# Fitting a nanobody to a DUF7662 domain

The surface that this nanobody covered spanned two helical stretches of its target, along with a loop and part of a strand lying between them in sequence. It mixed charged and polar side chains with hydrophobic ones. The target was a DUF7662 domain-containing protein from Chloroflexota. All structures and outcomes below were computed with a structural model, so they are plausible predictions that no measurement has verified.

Target sequence: MMAGKYTPLENYLRDLPTTQREITLSFQQIEKILNSNLPSSAYEDRRWWDHEKEGNHVNGRSWTNAGWKIDEVNFKKEQVKLVRVG

Starting nanobody: QWQLVESGGGLVQAGGSLRLSCTASGFTVSKVSMGWYRQTAGNEREWVAFIPRDGTTSYADSVKGRFTISRDNAKNTVYLQMNSLKPEDTAVYYCAAIWTRGGDRKEYWGQGTPVTVSS

The predicted pose of the binder on its target:
Amino acid sequence: MMAGKYTPLENYLRDLPTTQREITLSFQQIEKILNSNLPSSAYEDRRWWDHEKEGNHVNGRSWTNAGWKIDEVNFKKEQVKLVRVG
Amino acid sequence: QWQLVESGGGLVQAGGSLRLSCTASGFTVSKVSMGWYRQTAGNEREWVAFIPRDGTTSYADSVKGRFTISRDNAKNTVYLQMNSLKPEDTAVYYCAAIWTRGGDRKEYWGQGTPVTVSS
């Protein structure tokens, strides 16, 4: 399987214990996990977190493949809350 | 059999420091993802810190800048250094280890070490 830009985030979420049903990560924490900057749209536009935009399909797949979904994005605090699906 | 044993908890004054240890047997700490969690009575366990096998450490907002997770492979131990402790850090602290290989996943928890931070 070829590694994508967001594979490190997918692996991070897969390794969280089953009893952990939610996690809040700052955008900066996500950049550290990725060893890469997030695009400006991640900092500015809720839709980057809600939907795969054309040409940016791999971001949403990283958390959905790990069994997680976006619950809340707080642009003032630069944080995202993820919750486990199921 | 895989086991995790936490130690280092106790009573400390606000502003003080403690170092928690989580020593593993039956597996190598560098080969798994490990984390620290804490729990107060009547509440769900709260994530504190996480160190993946290959990756960047991460921390809950409430402890960022005050707590540090680290790994000592020679002692097969993961640590949580807790500085500038506050009464709200009072909890039972647990370590967890998650190992994933192919389709197999194993998740282990320690028994917990209590920490009390007095005001």

Residues are numbered sequentially along each chain, without an antibody numbering scheme, and belong to the nanobody unless labeled as the target's. CDR1, CDR2 and CDR3 are the nanobody's recognition loops. Each variant was made from, and compared with, the working design, meaning the best design up to that point.

## 1. S33→V + E107→K

Predicted binding was reduced by S33→V in CDR1 together with E107→K in CDR3. Neither the start nor this variant could be placed reliably on the target, so contacts offered no explanation.

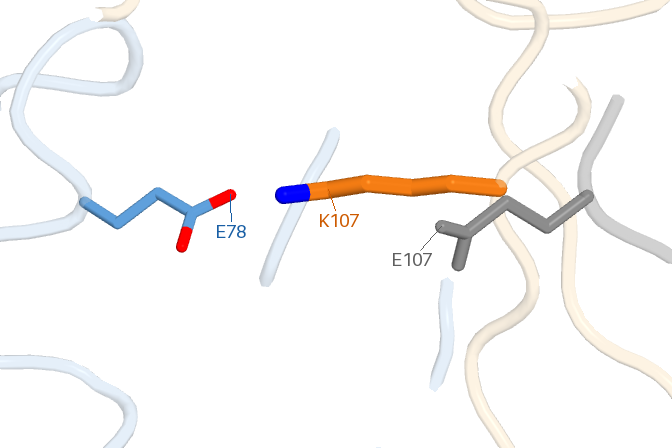
E107→K near target E78, with the old binder laid onto the new pose, the old side chain in gray, the new one in orange and the target in blue. Dashes in these pictures mark polar contacts in a single prediction; the text goes by what most predictions agree on, which may be fewer bonds.

## 2. S33→K + S58→I

The pairing of S33→K with S58→I in CDR2 underperformed in silico. The binding orientation remained uncertain, and neither replacement could be blamed individually. The start remained the working design.

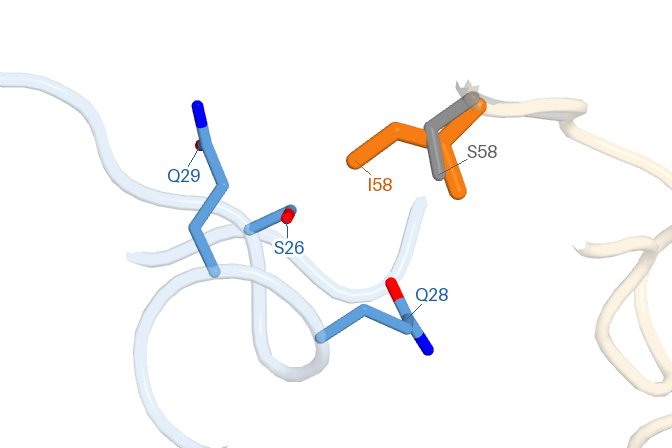
S58→I near target S26, Q28 and Q29, with the old binder laid onto the new pose.

## 3. S58→F

On its own, S58→F was predicted to boost binding greatly. The nanobody now adopted a credible pose, with F58 resting against target L16 and I23. A phenyl ring can bury such aliphatic side chains as a small, polar serine cannot, which probably supplied a missing anchor. This variant became the working design.

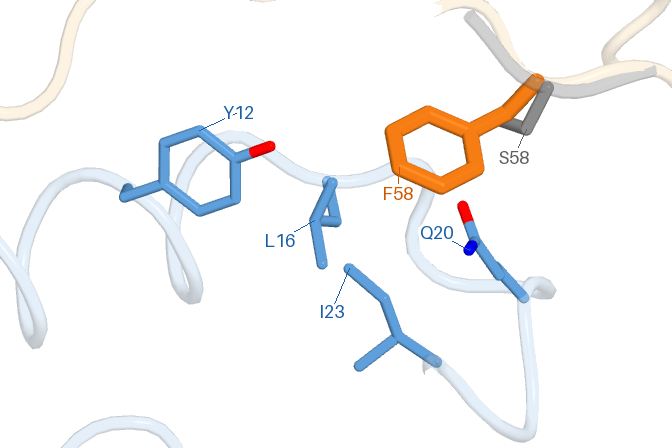
S58→F among target Y12, L16, Q20 and I23, with the old binder laid onto the new pose.

## 4. T100→S

In CDR3, T100→S was far inferior by the score. T100 had lain against target N11 and R14 and formed hydrogen bonds to target D15, including through the backbone. With serine, the model no longer settled on a pose. Serine keeps the hydroxyl and lacks only a methyl group, so the contacts did not readily explain so large a loss.

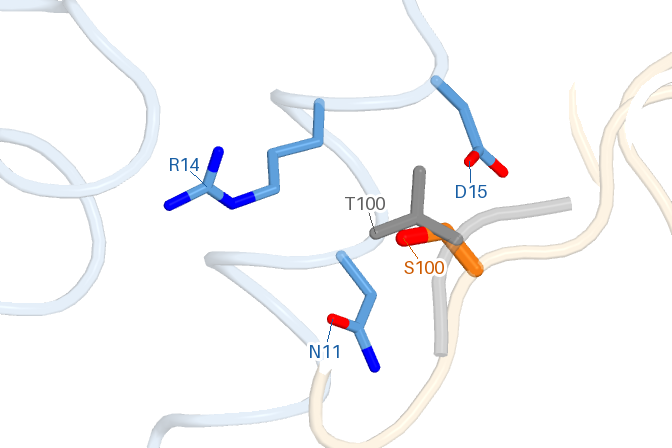
T100→S beside target N11, R14 and D15, with the variant superimposed on the earlier pose.

## 5. T56→S + D104→E

With T56→S + D104→E, predicted binding was improved. In CDR2, S56 preserved threonine's hydrogen bond to target Q29, while neither acidic residue at CDR3 position 104 made lasting contact. The source of the gain was therefore unclear. Both replacements joined F58 in the working design.

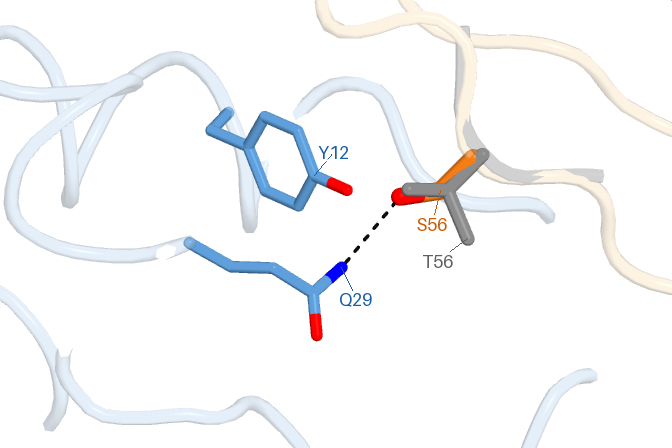
T56→S beside target Y12 and Q29.

## 6. F58→S + I98→V

The combination F58→S + I98→V was predicted to destabilize the complex severely. F58 had nestled against target L16, Q20 and I23, whereas serine hydrogen-bonded to target Y12. In CDR3, V98 kept isoleucine's contact with target D15 and also reached target P17.

Elsewhere, hydrogen bonds from D54 to target Y12 and from S56 to target Q29 disappeared. Removing the ring plausibly unsettled CDR2, consistent with variant 3, although valine may have contributed.

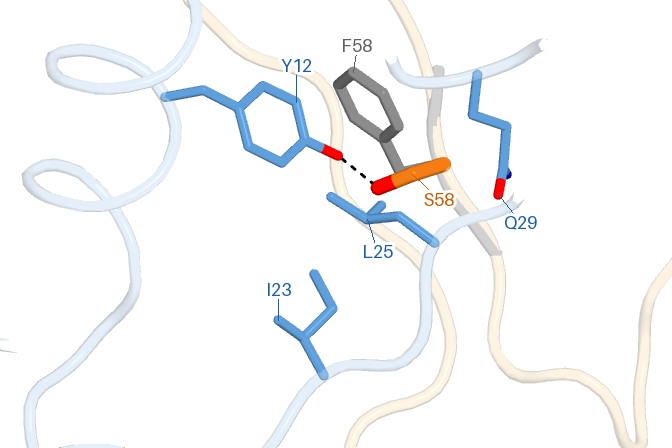
F58→S among target Y12, I23, L25 and Q29, with the old binder laid onto the new pose.

## 7. S33→Y + G103→Y

Introducing tyrosines through S33→Y + G103→Y sharply reduced predicted binding. S33 had sat against target D15 and hydrogen-bonded to it, while G103 in CDR3 had only grazed target R14. The variant had no dependable orientation. Either ring might have crowded the interface, and losing glycine might also have restricted the loop.

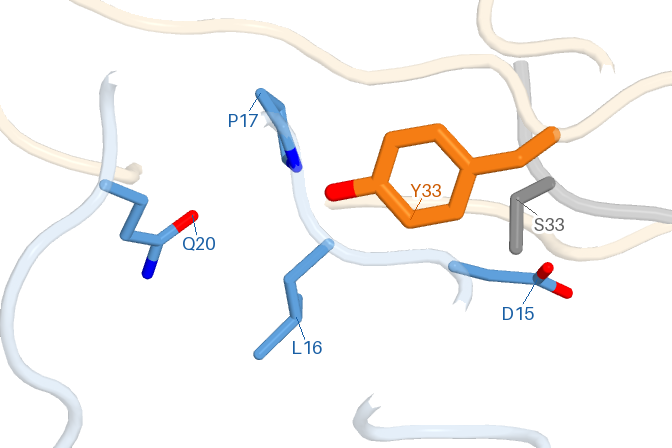
S33→Y near target D15, L16, P17 and Q20.

## 8. D54→L + T100→N

The variant carrying D54→L + T100→N underperformed badly in silico and could not be placed with confidence. In CDR2, D54 had contacted target Y12 and K32, with a hydrogen bond to the former and a backbone hydrogen bond to the latter. Leucine's side chain offers neither charge nor hydrogen bonding, and asparagine may have fitted poorly where T100 met target D15. Their effects could not be separated.

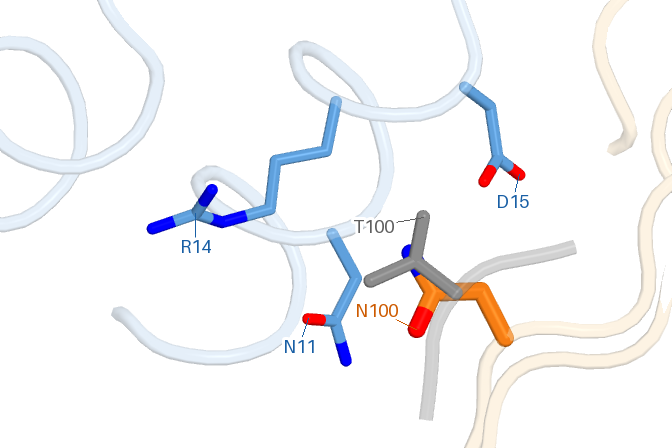
T100→N beside target N11, R14 and D15, with the variant superimposed on the earlier pose.

## 9. S33→Y

Tested alone, S33→Y was predicted to diminish binding greatly. The pose again became uncertain, showing that this replacement was damaging even without G103→Y. Tyrosine carries its hydroxyl much farther from the backbone than serine does, so it probably could not reproduce the close hydrogen bond to target D15.

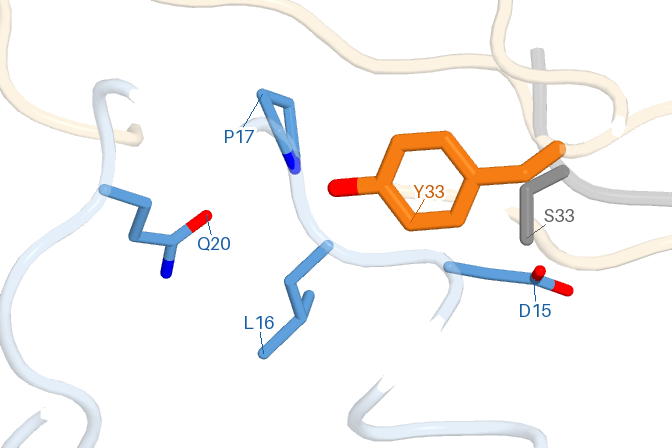
S33→Y with target D15, L16, P17 and Q20.

## 10. T100→S

When T100→S was tried on the current working design, predicted binding was essentially unchanged. Serine retained threonine's contacts with target N11, R14 and D15 and added a backbone hydrogen bond to target N11. R105 gained contact with target R14, while F58 lost touch with target L16. The replacement was not kept.

The same change had been very costly in variant 4, before S56 and E104 were present. Its computed effect apparently depended on the surrounding sequence.

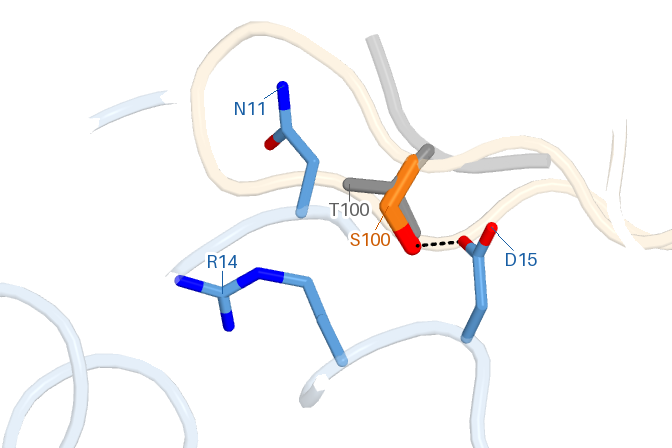
T100→S beside target N11, R14 and D15.

## 11. W99→N

The CDR3 replacement W99→N proved far inferior by the score. Tryptophan had only brushed target D15, yet asparagine left the nanobody without a reliable placement. Direct contacts did not explain this, though an effect on the shape of CDR3 was possible.

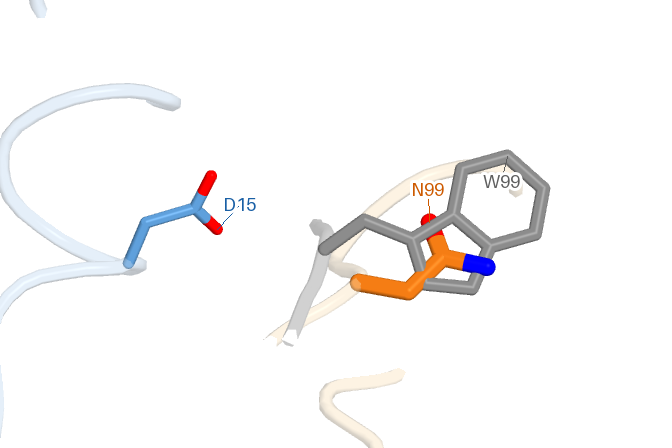
W99→N near target D15.

## 12. F50→I

Predicted binding was greatly reduced by F50→I in CDR2. The ring had spanned target D15, L16 and P17, whereas isoleucine reached only target L16 and P17. S33 also lost its hydrogen bond to target D15, R105 its bond to that residue's backbone, and F58 its contact with target L16. The broad, flat ring seemed to seat the target so that neighboring interactions could form.

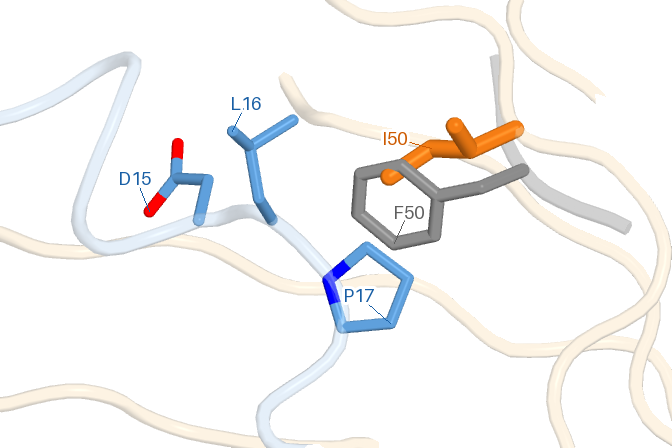
F50→I against target D15, L16 and P17.

## 13. P52→R

In CDR2, P52→R was predicted to destabilize the complex strongly. Proline had rested against target Y12, and no trustworthy pose emerged with arginine. Proline's compact ring pairs well with aromatic faces, whereas a long, charged chain probably suited this largely hydrophobic spot poorly.

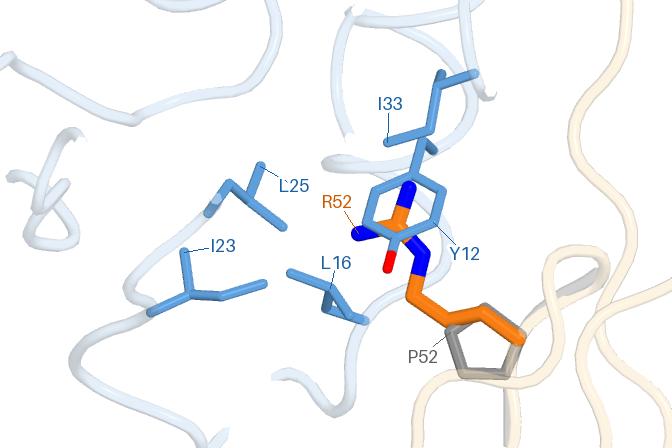
P52→R among target Y12, L16, I23, L25 and I33, with the variant superimposed on the earlier pose.

## 14. S33→H

The S33→H variant underperformed by a wide margin in silico. Serine had hydrogen-bonded to target D15, but with histidine the interface could not be defined. Like tyrosine, histidine can donate a hydrogen bond, so their shared failure suggested that size was the obstacle.

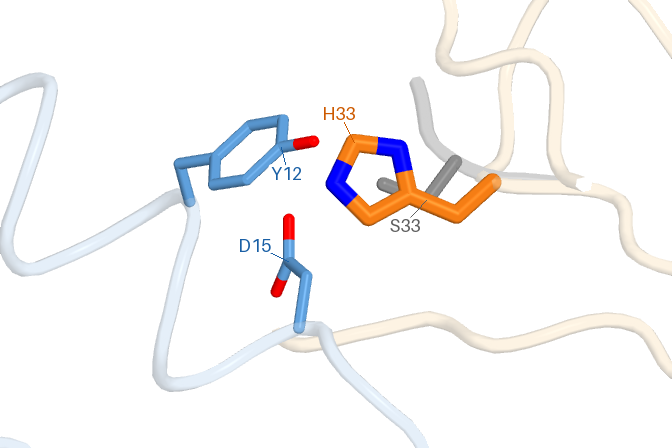
S33→H beside target Y12 and D15.

## 15. D54→W + R105→W

Together, D54→W + R105→W were predicted to diminish binding steeply. D54 had engaged target Y12 and K32, and R105 in CDR3 had hydrogen-bonded to the backbone of target R14 and D15. The variant found no convincing pose. Arginine suits the exposed carbonyls at a helix end, and bulky rings probably matched these polar sites poorly, though either replacement could have caused the loss.

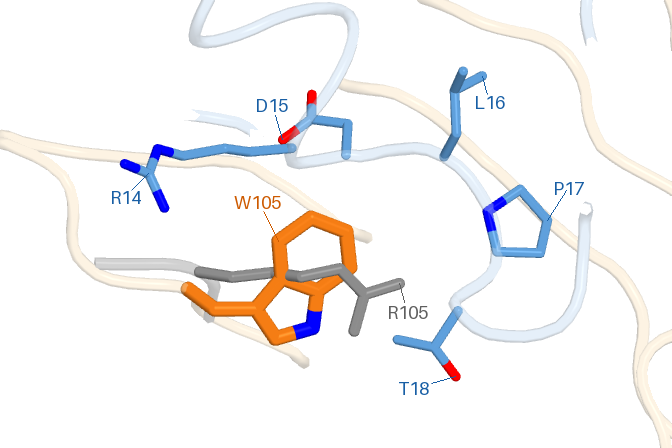
R105→W near target R14, D15, L16, P17 and T18, with the variant superimposed on the earlier pose.

## 16. F58→L + W99→R

By the score, F58→L + W99→R was greatly inferior. Leucine still met target I23 but gave up phenylalanine's contacts with target L16 and Q20. R99, like tryptophan, only skimmed target D15. The contacts pointed to reduced coverage at position 58, although this pair did not isolate it.

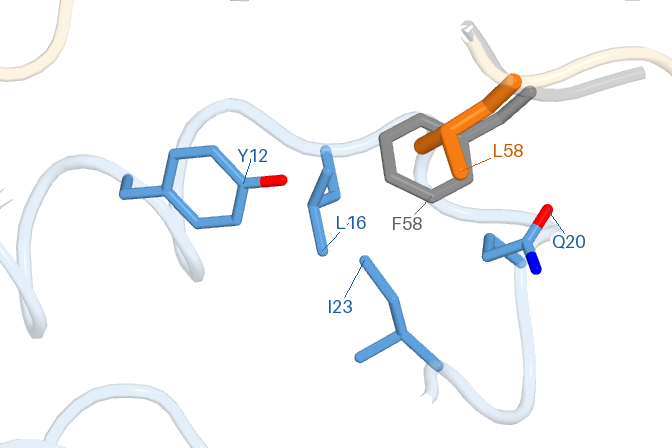
F58→L among target Y12, L16, Q20 and I23.

## 17. S30→G + E104→L

After S30→G + E104→L, predicted binding stayed about level. Neither position 30 in CDR1 nor position 104 in CDR3 engaged the target consistently, before or after, which may explain the tolerance. The working design was retained.

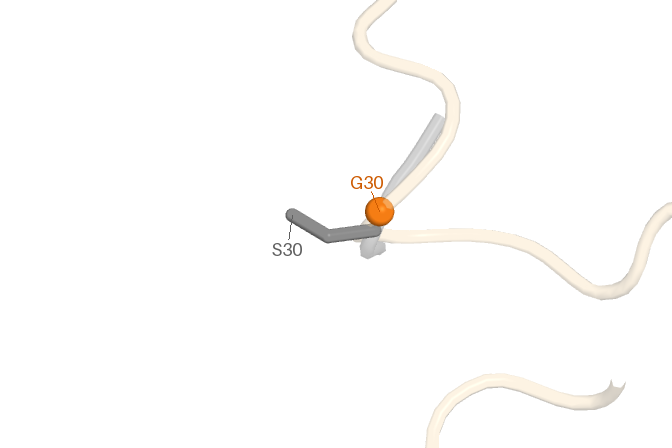
S30→G, with no target residue close enough to be drawn.

## 18. W99→R + T100→S

The pair W99→R + T100→S outperformed the working design in silico and was carried forward. Position 99 still made only glancing contact with target D15, S100 preserved threonine's interactions with target N11, R14 and D15, and R105 now also leaned against target R14.

Because T100→S alone had been neutral on this background, arginine probably supplied the gain, at least alongside serine. Attraction to the negatively charged target D15 was one possible reason, although no salt bridge was seen. The result also made F58→L the likelier cause of the loss in variant 16.

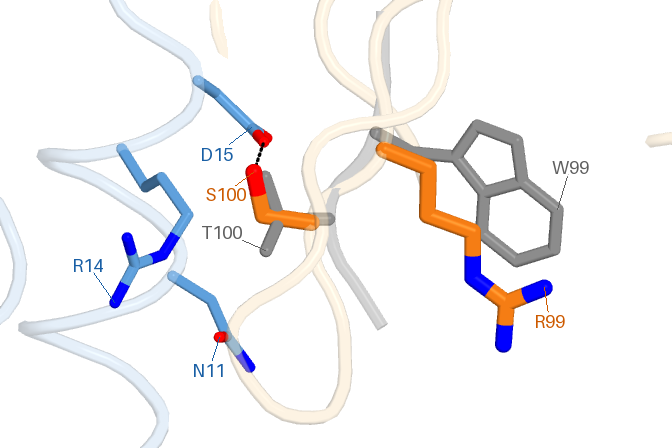
W99→R + T100→S beside target N11, R14 and D15.

## The final design and what the target wants

Variant 18 was the best overall, carrying T56→S + S58→F + W99→R + T100→S + D104→E. Its predicted binding was greatly improved over the start, and its interface was modelled with moderate confidence.

Final nanobody: QWQLVESGGGLVQAGGSLRLSCTASGFTVSKVSMGWYRQTAGNEREWVAFIPRDGSTFYADSVKGRFTISRDNAKNTVYLQMNSLKPEDTAVYYCAAIRSRGGERKEYWGQGTPVTVSS

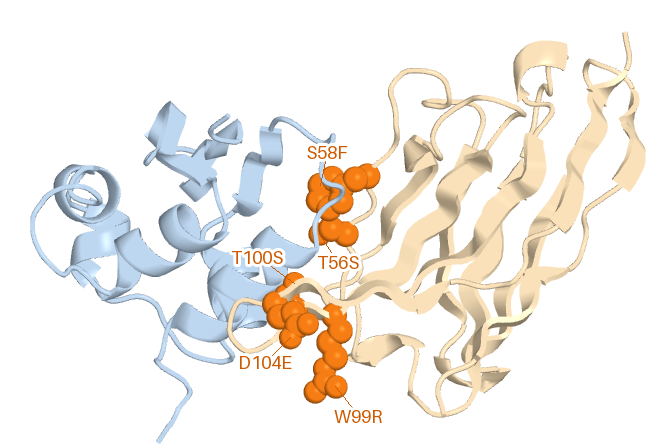
The whole final complex, with the target in pale blue, the binder in pale orange and side chains that differ from the start as orange spheres.

The predictions favored broad aromatic coverage of the target's hydrophobic patch. F58 covered target L16, Q20 and I23, while F50 lay across target D15, L16 and P17. Compact P52 met target Y12. Framework W47, which was never varied, added contact with target P17 and Q20.

Around this patch, they favored closely fitted polar groups. Target D15 was the hub, receiving hydrogen bonds from a small S33, from serine or threonine at position 100 and, through its backbone, from R105, with I98 alongside. D54 engaged target Y12, Q29 and K32, and S56 bonded to target Q29. The case for D54 and R105 was less direct, since each was replaced only as part of a pair.

The predictions argued against bulky residues at position 33, arginine at 52, and smaller, nonaromatic side chains at 50 or 58. They also warned against treating a lightly contacting residue as free to vary: at position 99, asparagine was strongly disfavored, whereas arginine beside S100 was preferred.